Biochemist: The target is a bacterial cold-shock protein, possibly one domain of it, and the binder is a nanobody. Residues are numbered sequentially along each chain.

Target sequence: MQEGIVKFFNEEKGFGFIVPENGHDDIFVHVSGLISTDIRERDKVTFQTQSGKKGMNAVNVQKINVI

Starting nanobody: DVQLVESGGGLVQAGGSLGLSCAASGTLFSLMGVGWYRQAPGKQREMVATSLDEDDTIYADSAKGRFTISRDNAKNTVYLQMNSLKPEDTAVYYCNYVFYTSSGKFVFYWGQGTQVTVSS

Predicted complex (target, then binder):
């Protein structure tokens, strides 16, 4: 379980990137990796990483509710 | 406009196998992704396997080497073959379809879930 900030999510192409809090490289996210279906730039999220054909993917992506 | 029918769940002994299926019907747009998720009591829903494309599949670490996702596009059905089952695989399993609509939006459909129980 990792935390990060959504760098962007392109709703027309169904992908985006997440900036991990640990300072590592940005992580690709495909629309099919989302649990929270309405992520936007600057949303704080939790996620896990898994290898796909084209490299690492963020999966189980969920928004962290901000009070 | 889209209905998902999950089947194949049940009770199985540890080390056993079980096959799940999820058939989609209704107004079917362009398929962008299809997968299986699970939720155990008191836990968050988690990805088990996701097919982003016919040759691009992602598995959770807990599923690698034991579970296989597959599709039958003629039947609009996705499958999850589960082998070497363990008690920790006990959960409600959900299928998920992601479509790209003609209006330029993604739509997400979830099945109602099928119980898988693995006894020791």
């Amino acid at each position: 379980m990792q935390e990060g900030i959504v760098k962007f999510f392109n709703e027309e192409k169904g992908f985006g990137f997440i900036v991990p809090e640990n300072g590592h490289d940005d992580i690709f996210v495909h629309v099919s990796g989302l649990i929270s279906t309405d992520i936007r730039e600057r949303d704080k999220v939790t996620f896990q990483t898994q290898s796909g054909k084209k490299g690492m993917n963020a999966v189980n992506v969920q928004k962290i509710n901000v009070i | 406009d889209v209905q998902l029918v999950e089947s194949g769940g049940g009770l199985v002994q540890a080390g056993g196998s079980l096959g799940l299926s999820c058939a989609a019907s209704g107004t079917l747009f362009s398929l962008m992704g299809v997968g299986w998720y699970r939720q155990a009591p008191g836990k968050q829903r988690e990805m088990v396997a996701t097919s982003l494309d016919e040759d691009d599949t992602i598995y959770a670490d807990s599923a690698k080497g034991r579970f296989t996702i597959s599709r039958d596009n003629a039947k609009n059905t996705v499958y999850l073959q589960m082998n070497s089952l363990k008690p920790e695989d006990t959960a409600v399993y959900y299928c998920n379809y992601v479509f790209y609509t003609s209006s330029g939006k993604f739509v997400f459909y979830w099945g109602q879930g099928t119980q898988v129980t693995v006894s020791s």

Structural biologist: Everything we discuss, structures and rankings alike, is computed by a structure prediction model; no experiment has tested any of it.

Biochemist: The first design makes two substitutions in CDR2 of the starting nanobody, D56N and I58F. How does it fare?

Structural biologist: It is inferior by the score, so the starting nanobody remains the incumbent. There, the binder's Asp56 hydrogen-bonds to the backbone of the target's Lys53 and lies against that residue, while Ile58 sits against the target's Gln50 and Asn57. The variant is not placed with confidence, so its new contacts can't be read. Losing the negative charge beside a lysine may contribute, but the pair can't be separated.

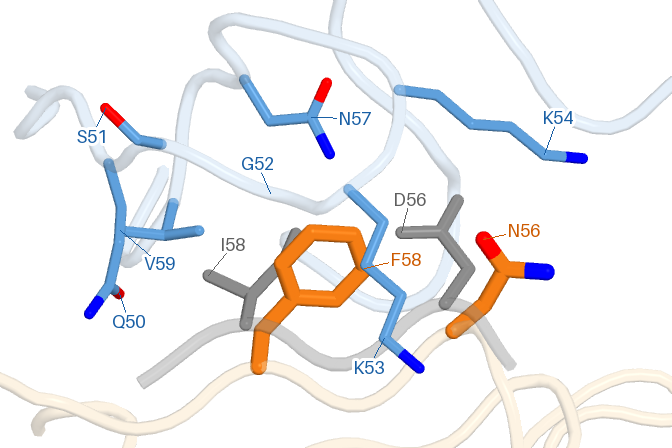
Close-up of D56N and I58F, with the old side chains gray, the new ones orange and target residues, including Gln50, Lys53 and Asn57, blue. Dashes in these pictures mark polar contacts in a single prediction; the text goes by what most predictions agree on, which may be fewer bonds.

Biochemist: Next, Y100I in CDR3, against the same incumbent.

Structural biologist: This one ranks about level, and the incumbent stays. Tyr100 only grazes the target's Glu11 and Glu12, and Ile100 only grazes Glu12. Nearby, the binder's Phe106 gives up its contact with Lys13. Position 100 probably carries little of the predicted interface here, so changing it costs little.

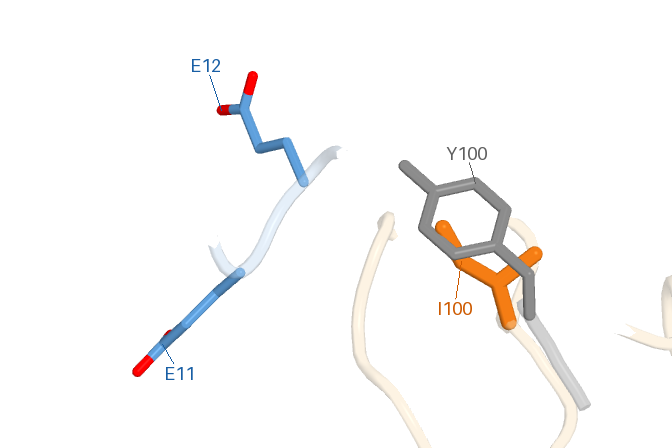
Close-up of Y100I beside the target's Glu11 and Glu12.

Biochemist: What about I58T alone, back in CDR2?

Structural biologist: It is predicted to destabilize the complex, and the incumbent holds. Ile58 rests on the target's Gln50 and Asn57; with threonine, the model offers no trustworthy placement. Threonine is smaller and more polar, so a loss of greasy contact surface is a likely reason.

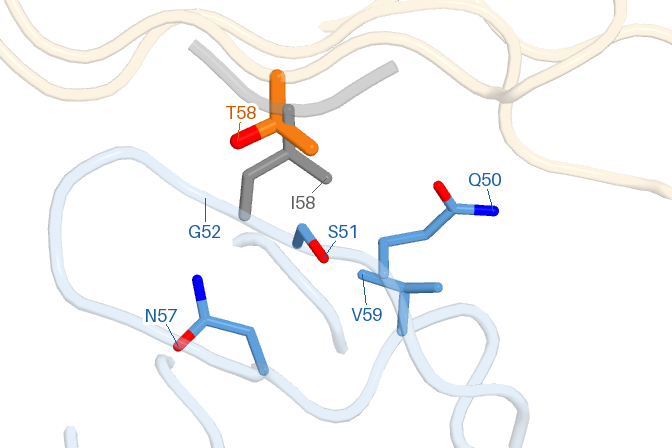
Close-up of I58T near the target's Gln50, Asn57 and Val59.

Biochemist: Then a pair: D56T in CDR2 with F108Y in CDR3.

Structural biologist: The pair is computed to be unfavorable, leaving the incumbent in place. Asp56 loses its charge, and with it any salt bridge or charged hydrogen bond near Lys53. Phe108, which had been packed against the target's Val31 and Thr37, gains a hydroxyl. The binding pose becomes uncertain, and nothing here says which substitution does the harm.

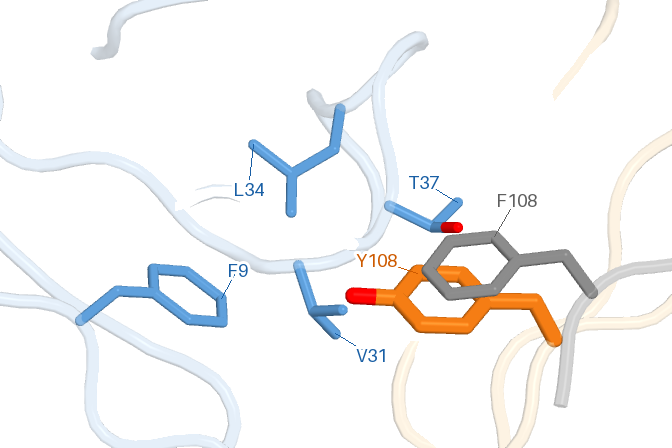
Close-up of F108Y near the target's Phe9, Val31, Leu34 and Thr37.

Biochemist: G104N, in CDR3?

Structural biologist: No real change in rank, so the incumbent is kept. Glycine and asparagine alike make only marginal contact with the target's Glu11. The binder's Tyr100 picks up a hydrogen bond to the backbone of Glu12, yet the ranking doesn't move. Position 104 seems to sit at the edge of the interface, where an added side chain finds little to do.

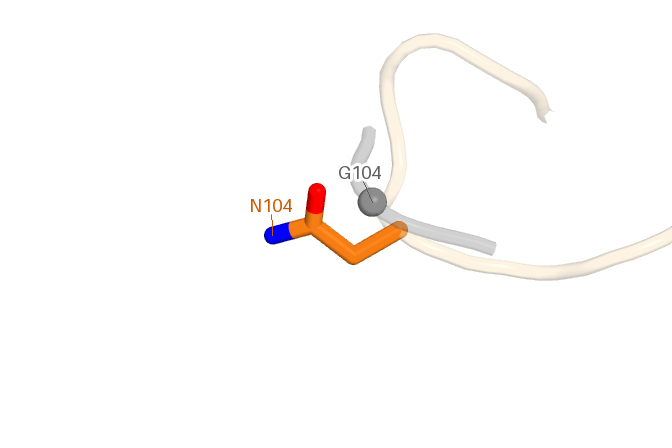
Close-up of G104N, with no target residue close enough to be drawn.

Biochemist: Now I58P, again a single substitution.

Structural biologist: It ranks lower than the incumbent, which carries on. Proline is nonpolar, as isoleucine is, but it is smaller and rigid. Ile58's contacts with Gln50 and Asn57 can't be traced in the variant, whose pose is unreliable. The reduced bulk, the stiffer backbone, or both could be responsible.

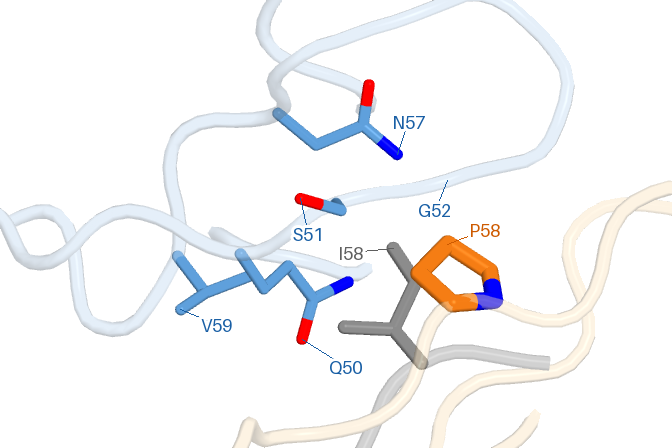
Close-up of I58P near the target's Gln50, Asn57 and Val59.

Biochemist: And I58N, which puts an amide at that position?

Structural biologist: Expected to reduce affinity, so the incumbent survives. The target's Gln50 and Asn57 are themselves polar, and one might think an amide would suit them. The model nevertheless fails to settle on a pose. Asparagine lacks isoleucine's hydrophobic surface, which is probably what this spot uses.

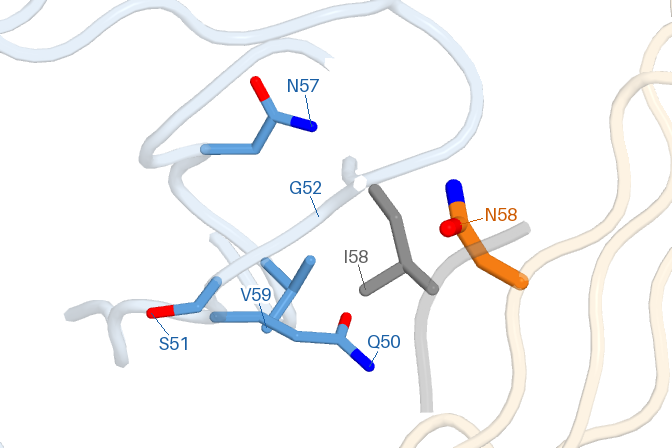
Close-up of I58N near the target's Gln50, Asn57 and Val59.

Biochemist: Another pair, G33Q in CDR1 and V98T in CDR3.

Structural biologist: Inferior by the score; the incumbent is unchanged. Gly33 lies just within reach of the target's Ser32, and Val98 is packed against Val31 and Ser32. Glutamine adds a long side chain where there was none, and threonine swaps a methyl for a hydroxyl. Crowding at position 33 is plausible, but the two effects can't be told apart, and the variant's placement is doubtful.

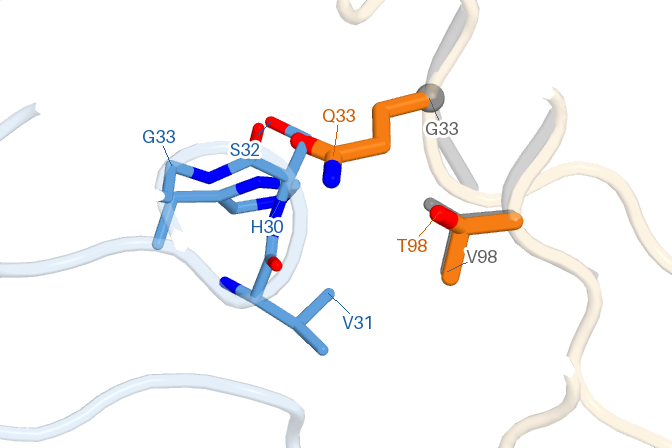
Close-up of G33Q and V98T, with the variant laid onto the earlier design's pose, near the target's His30, Val31, Ser32 and Gly33.

Biochemist: L52M in CDR2?

Structural biologist: That design ranks about the same, and the incumbent stays. Leu52 leans on the target's His30, and Met52 does likewise. The two side chains are similar in size and both hydrophobic, which fits the lack of any clear effect.

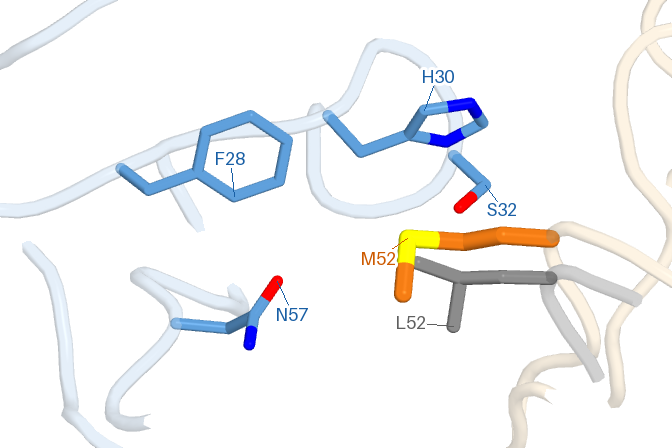
Close-up of L52M near the target's Phe28, His30, Ser32 and Asn57.

Biochemist: V98L, this time without a partner.

Structural biologist: It is predicted to destabilize the complex, so the incumbent is retained. Val98 nestles against the target's Val31 and Ser32. Leucine keeps the hydrophobic character and adds one carbon, yet confidence in the pose is lost. A tight fit around valine would explain that.

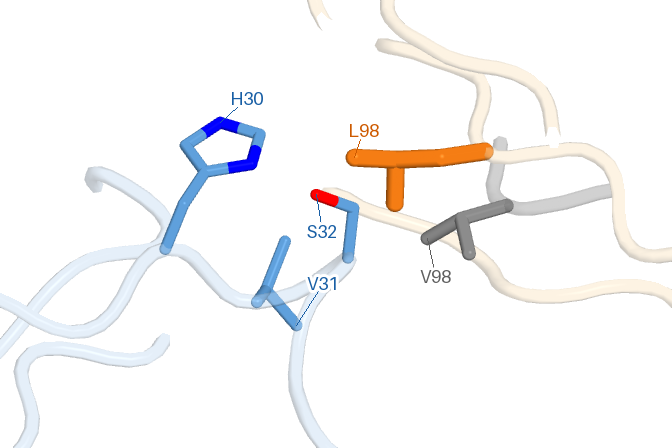
Close-up of V98L near the target's His30, Val31 and Ser32.

Biochemist: Next come G33S in CDR1 and I58Q in CDR2, together.

Structural biologist: They rank lower, and the incumbent remains. Serine replaces the glycine that skims the target's Ser32, and a polar glutamine replaces the isoleucine against Gln50 and Asn57. No dependable pose emerges. The loss of hydrophobic surface at 58 may matter, though the design can't rule out a contribution from 33.

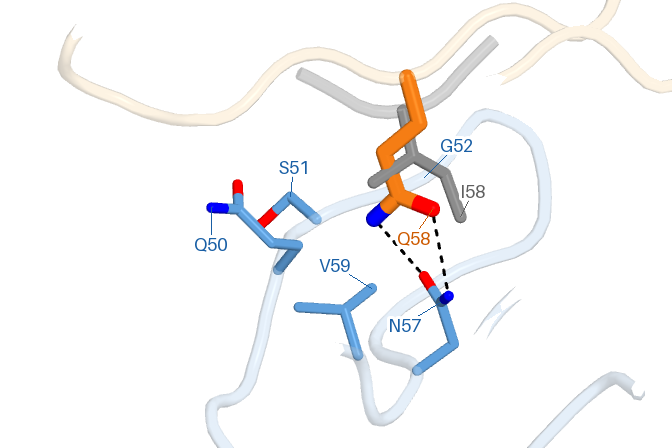
Close-up of I58Q near the target's Gln50, Asn57 and Val59.

Biochemist: F106N in CDR3: a large aromatic exchanged for a small amide.

Structural biologist: It is superior by a wide margin and becomes the incumbent. Phe106 had spread across the target's Glu11, Glu12, Lys13, Gly14 and Val31. Asn106 covers less but hydrogen-bonds with Glu11 through both its backbone and its side chain, and still touches Val31. Elsewhere in the binder, Thr50 now meets Ser32, Asp61 hydrogen-bonds to Gln50, and Tyr100 rests on Glu11. A compact polar group probably suits this charged, polar loop better than a bulky ring.

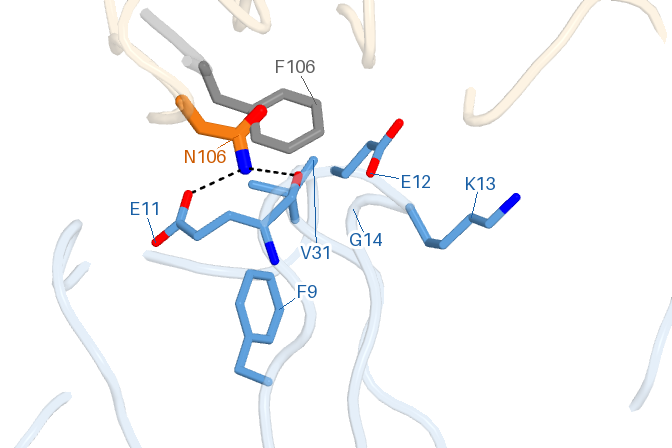
Close-up of F106N near the target's Glu11, Glu12, Lys13, Gly14 and Val31.

Biochemist: From that new incumbent, take L52I in CDR2 with N106Y in CDR3.

Structural biologist: Much worse by the score, so the Asn106 design stands. Ile52 still touches His30. Tyr106 hydrogen-bonds to the backbones of the target's Glu11 and Gly14 and packs on Glu11, Gly14 and Val31, but asparagine's own hydrogen-bonding pattern with Glu11 is gone. So are the Thr50 contact with Ser32 and the Asp61 hydrogen bond to Gln50. The tyrosine's size is a reasonable suspect, though L52I came along with it.

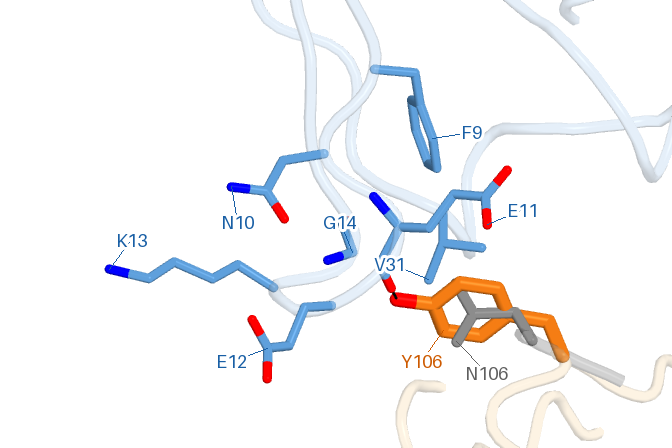
Close-up of N106Y near the target's Glu11, Gly14 and Val31.

Biochemist: Two arginines next: L52R in CDR2 and F108R in CDR3.

Structural biologist: The pair is computed to be favorable, a plain gain, and this design is the new incumbent. Arg52 keeps the contact with His30 and adds a hydrogen bond to the target's Asn57. Arg108 trades Phe108's packing on Val31, Leu34 and Thr37 for hydrogen bonds to the backbones of Val31 and Leu34, while still packing on Leu34. There is a cost: Asp56 loses its contacts with Lys53, and Lys64 its hydrogen bond to Gln50. Arginine's long, polar side chain can do both jobs, but the gain can't be divided between the two.

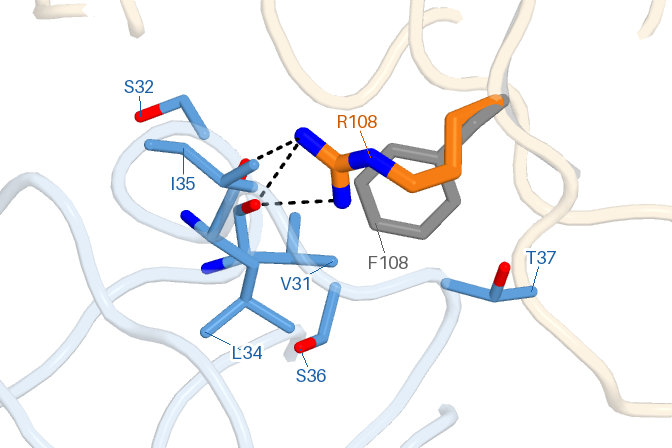
Close-up of F108R near the target's Val31, Ser32, Leu34 and Thr37.

Biochemist: Building on that, R52P and I58L, both in CDR2.

Structural biologist: Expected to reduce affinity; the two-arginine design stays. Pro52 still touches His30 but can't replace the hydrogen bond to Asn57. Leu58 keeps Asn57 and lets go of Gln50. Other binder residues gain contacts: Asp53 forms a salt bridge with Lys54, Asp56 hydrogen-bonds to the backbone of Lys53, and Lys64 to Gln50. These don't rescue the ranking. Losing arginine's polar reach is one possible reason, but the pair leaves it open.

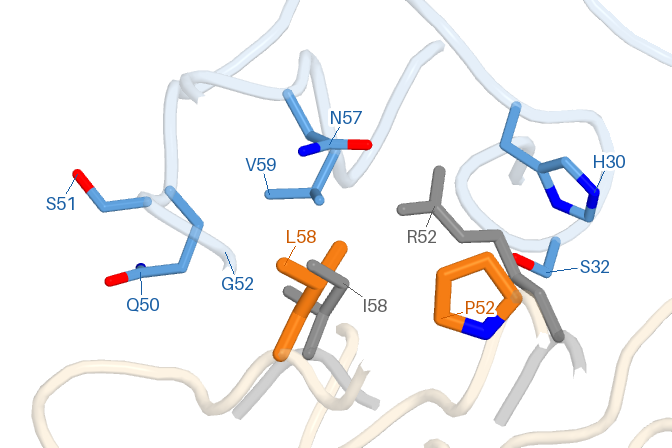
Close-up of R52P and I58L near the target's His30, Gln50 and Asn57.

Biochemist: Now D56E with I58L, again in CDR2 and on the same incumbent.

Structural biologist: This pair ranks higher, a plain improvement, and takes over as the incumbent. Asp56 had been making only slight contact with the target's Lys54; Glu56 hydrogen-bonds to the backbone of Lys53. Leu58 packs on Asn57 but not Gln50, while the binder's Met47 now reaches Gln50. Glutamate keeps the negative charge and extends further, which may help near these lysines. How much leucine contributes is unknown.

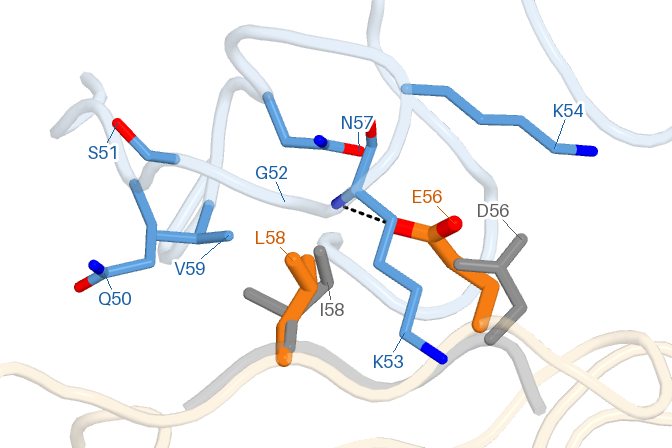
Close-up of D56E and I58L near the target's Gln50, Lys53, Lys54 and Asn57.

Biochemist: N106F, alone, on this latest incumbent.

Structural biologist: It is far inferior by the score, and the incumbent holds. Phe106 packs on the target's Glu12, Lys13, Gly14 and Val31, but all of Asn106's hydrogen bonds with Glu11 vanish. Tyr100 also leaves Glu11, and Arg108 loses its bond to the backbone of Val31. New contacts, including a salt bridge between the binder's Glu54 and the target's Lys54, don't compensate. More packing evidently isn't better here, presumably because a phenyl ring can't hydrogen-bond.

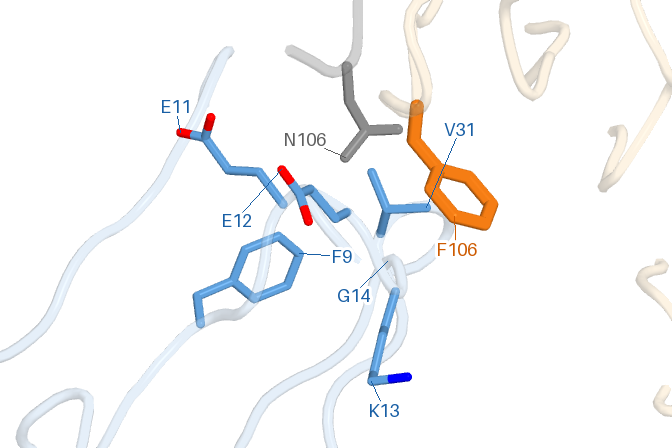
Close-up of N106F near the target's Glu11, Glu12, Lys13, Gly14 and Val31.

Biochemist: What of G33N in CDR1 with K105N in CDR3?

Structural biologist: Strongly destabilizing, by the prediction, so the incumbent is untouched. Both original residues make only faint contact, Gly33 with the target's Ser32 and Lys105 with Glu11, so the contacts alone don't explain so large a drop. The variant has no reliable pose to consult. Removing a positive charge near a glutamate could hurt, as could a side chain at 33, and the two remain entangled.

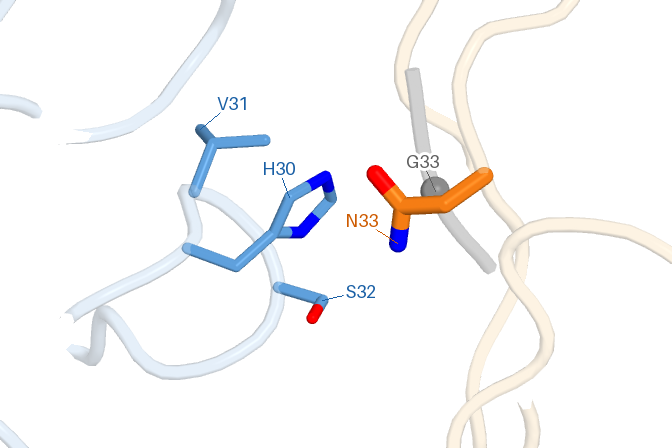
Close-up of G33N near the target's His30, Val31 and Ser32.

Biochemist: And N106L with R108K, both in CDR3?

Structural biologist: It ranks far lower, and the incumbent is kept. Leu106 retains only the contact with Val31, without any hydrogen bond to Glu11. Lys108 still bonds to the backbones of Val31 and Leu34 and packs on Leu34, but Arg108's bond to the backbone of Ser36 is missing. Since position 108 keeps most of its contacts, the nonpolar leucine looks the likelier culprit, though the pair doesn't prove it.

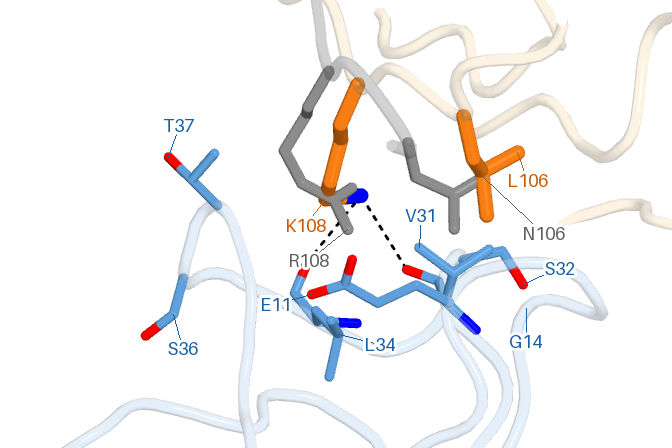
Close-up of N106L and R108K near the target's Glu11, Val31, Leu34 and Ser36.

Biochemist: Which design ends up on top?

Structural biologist: The one carrying F106N, L52R, F108R, D56E and I58L. It ranks far above the starting nanobody.

Best design: DVQLVESGGGLVQAGGSLGLSCAASGTLFSLMGVGWYRQAPGKQREMVATSRDEDETLYADSAKGRFTISRDNAKNTVYLQMNSLKPEDTAVYYCNYVFYTSSGKNVRYWGQGTQVTVSS

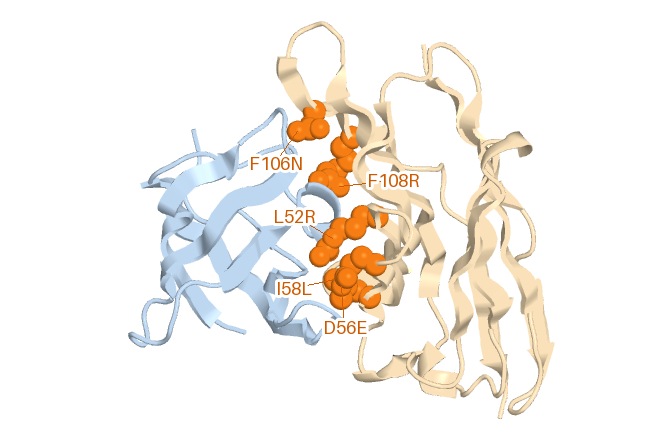
The whole complex, with the target pale blue, the binder pale orange and the side chains that differ from the start as orange spheres.

Biochemist: So what does this target want from a binder?

Structural biologist: The predictions favor asparagine at 106, facing the target's Glu11. This is the clearest lesson: phenylalanine loses badly to it in both directions, and tyrosine and leucine fail there too, each with a partner substitution. Avoid bulky or purely hydrophobic groups at that spot.

At 58, keep a mid-sized aliphatic side chain against Asn57. Threonine, proline and asparagine each fail alone. Leucine appears in one losing pair and one winning pair, so it is workable rather than proven better than isoleucine.

At 98, keep valine against Val31; even leucine is unfavorable.

Biochemist: And the positions where substitutions came in pairs?

Structural biologist: More doubt there. Arginine at 108, reaching the backbones of Val31, Leu34 and Ser36, and arginine at 52, touching His30 and Asn57, arrive together in a better design. Position 52 also accepts methionine without penalty. At 56, an acidic side chain near Lys53 looks wise: glutamate comes in with a gain, while the uncharged asparagine and threonine appear only in losing pairs. Glycine at 33 is best left alone, since every replacement sits in a losing pair, though none was tested singly. Positions 100 and 104 tolerated their single substitutions in the starting nanobody, so they offer freedom but little predicted leverage.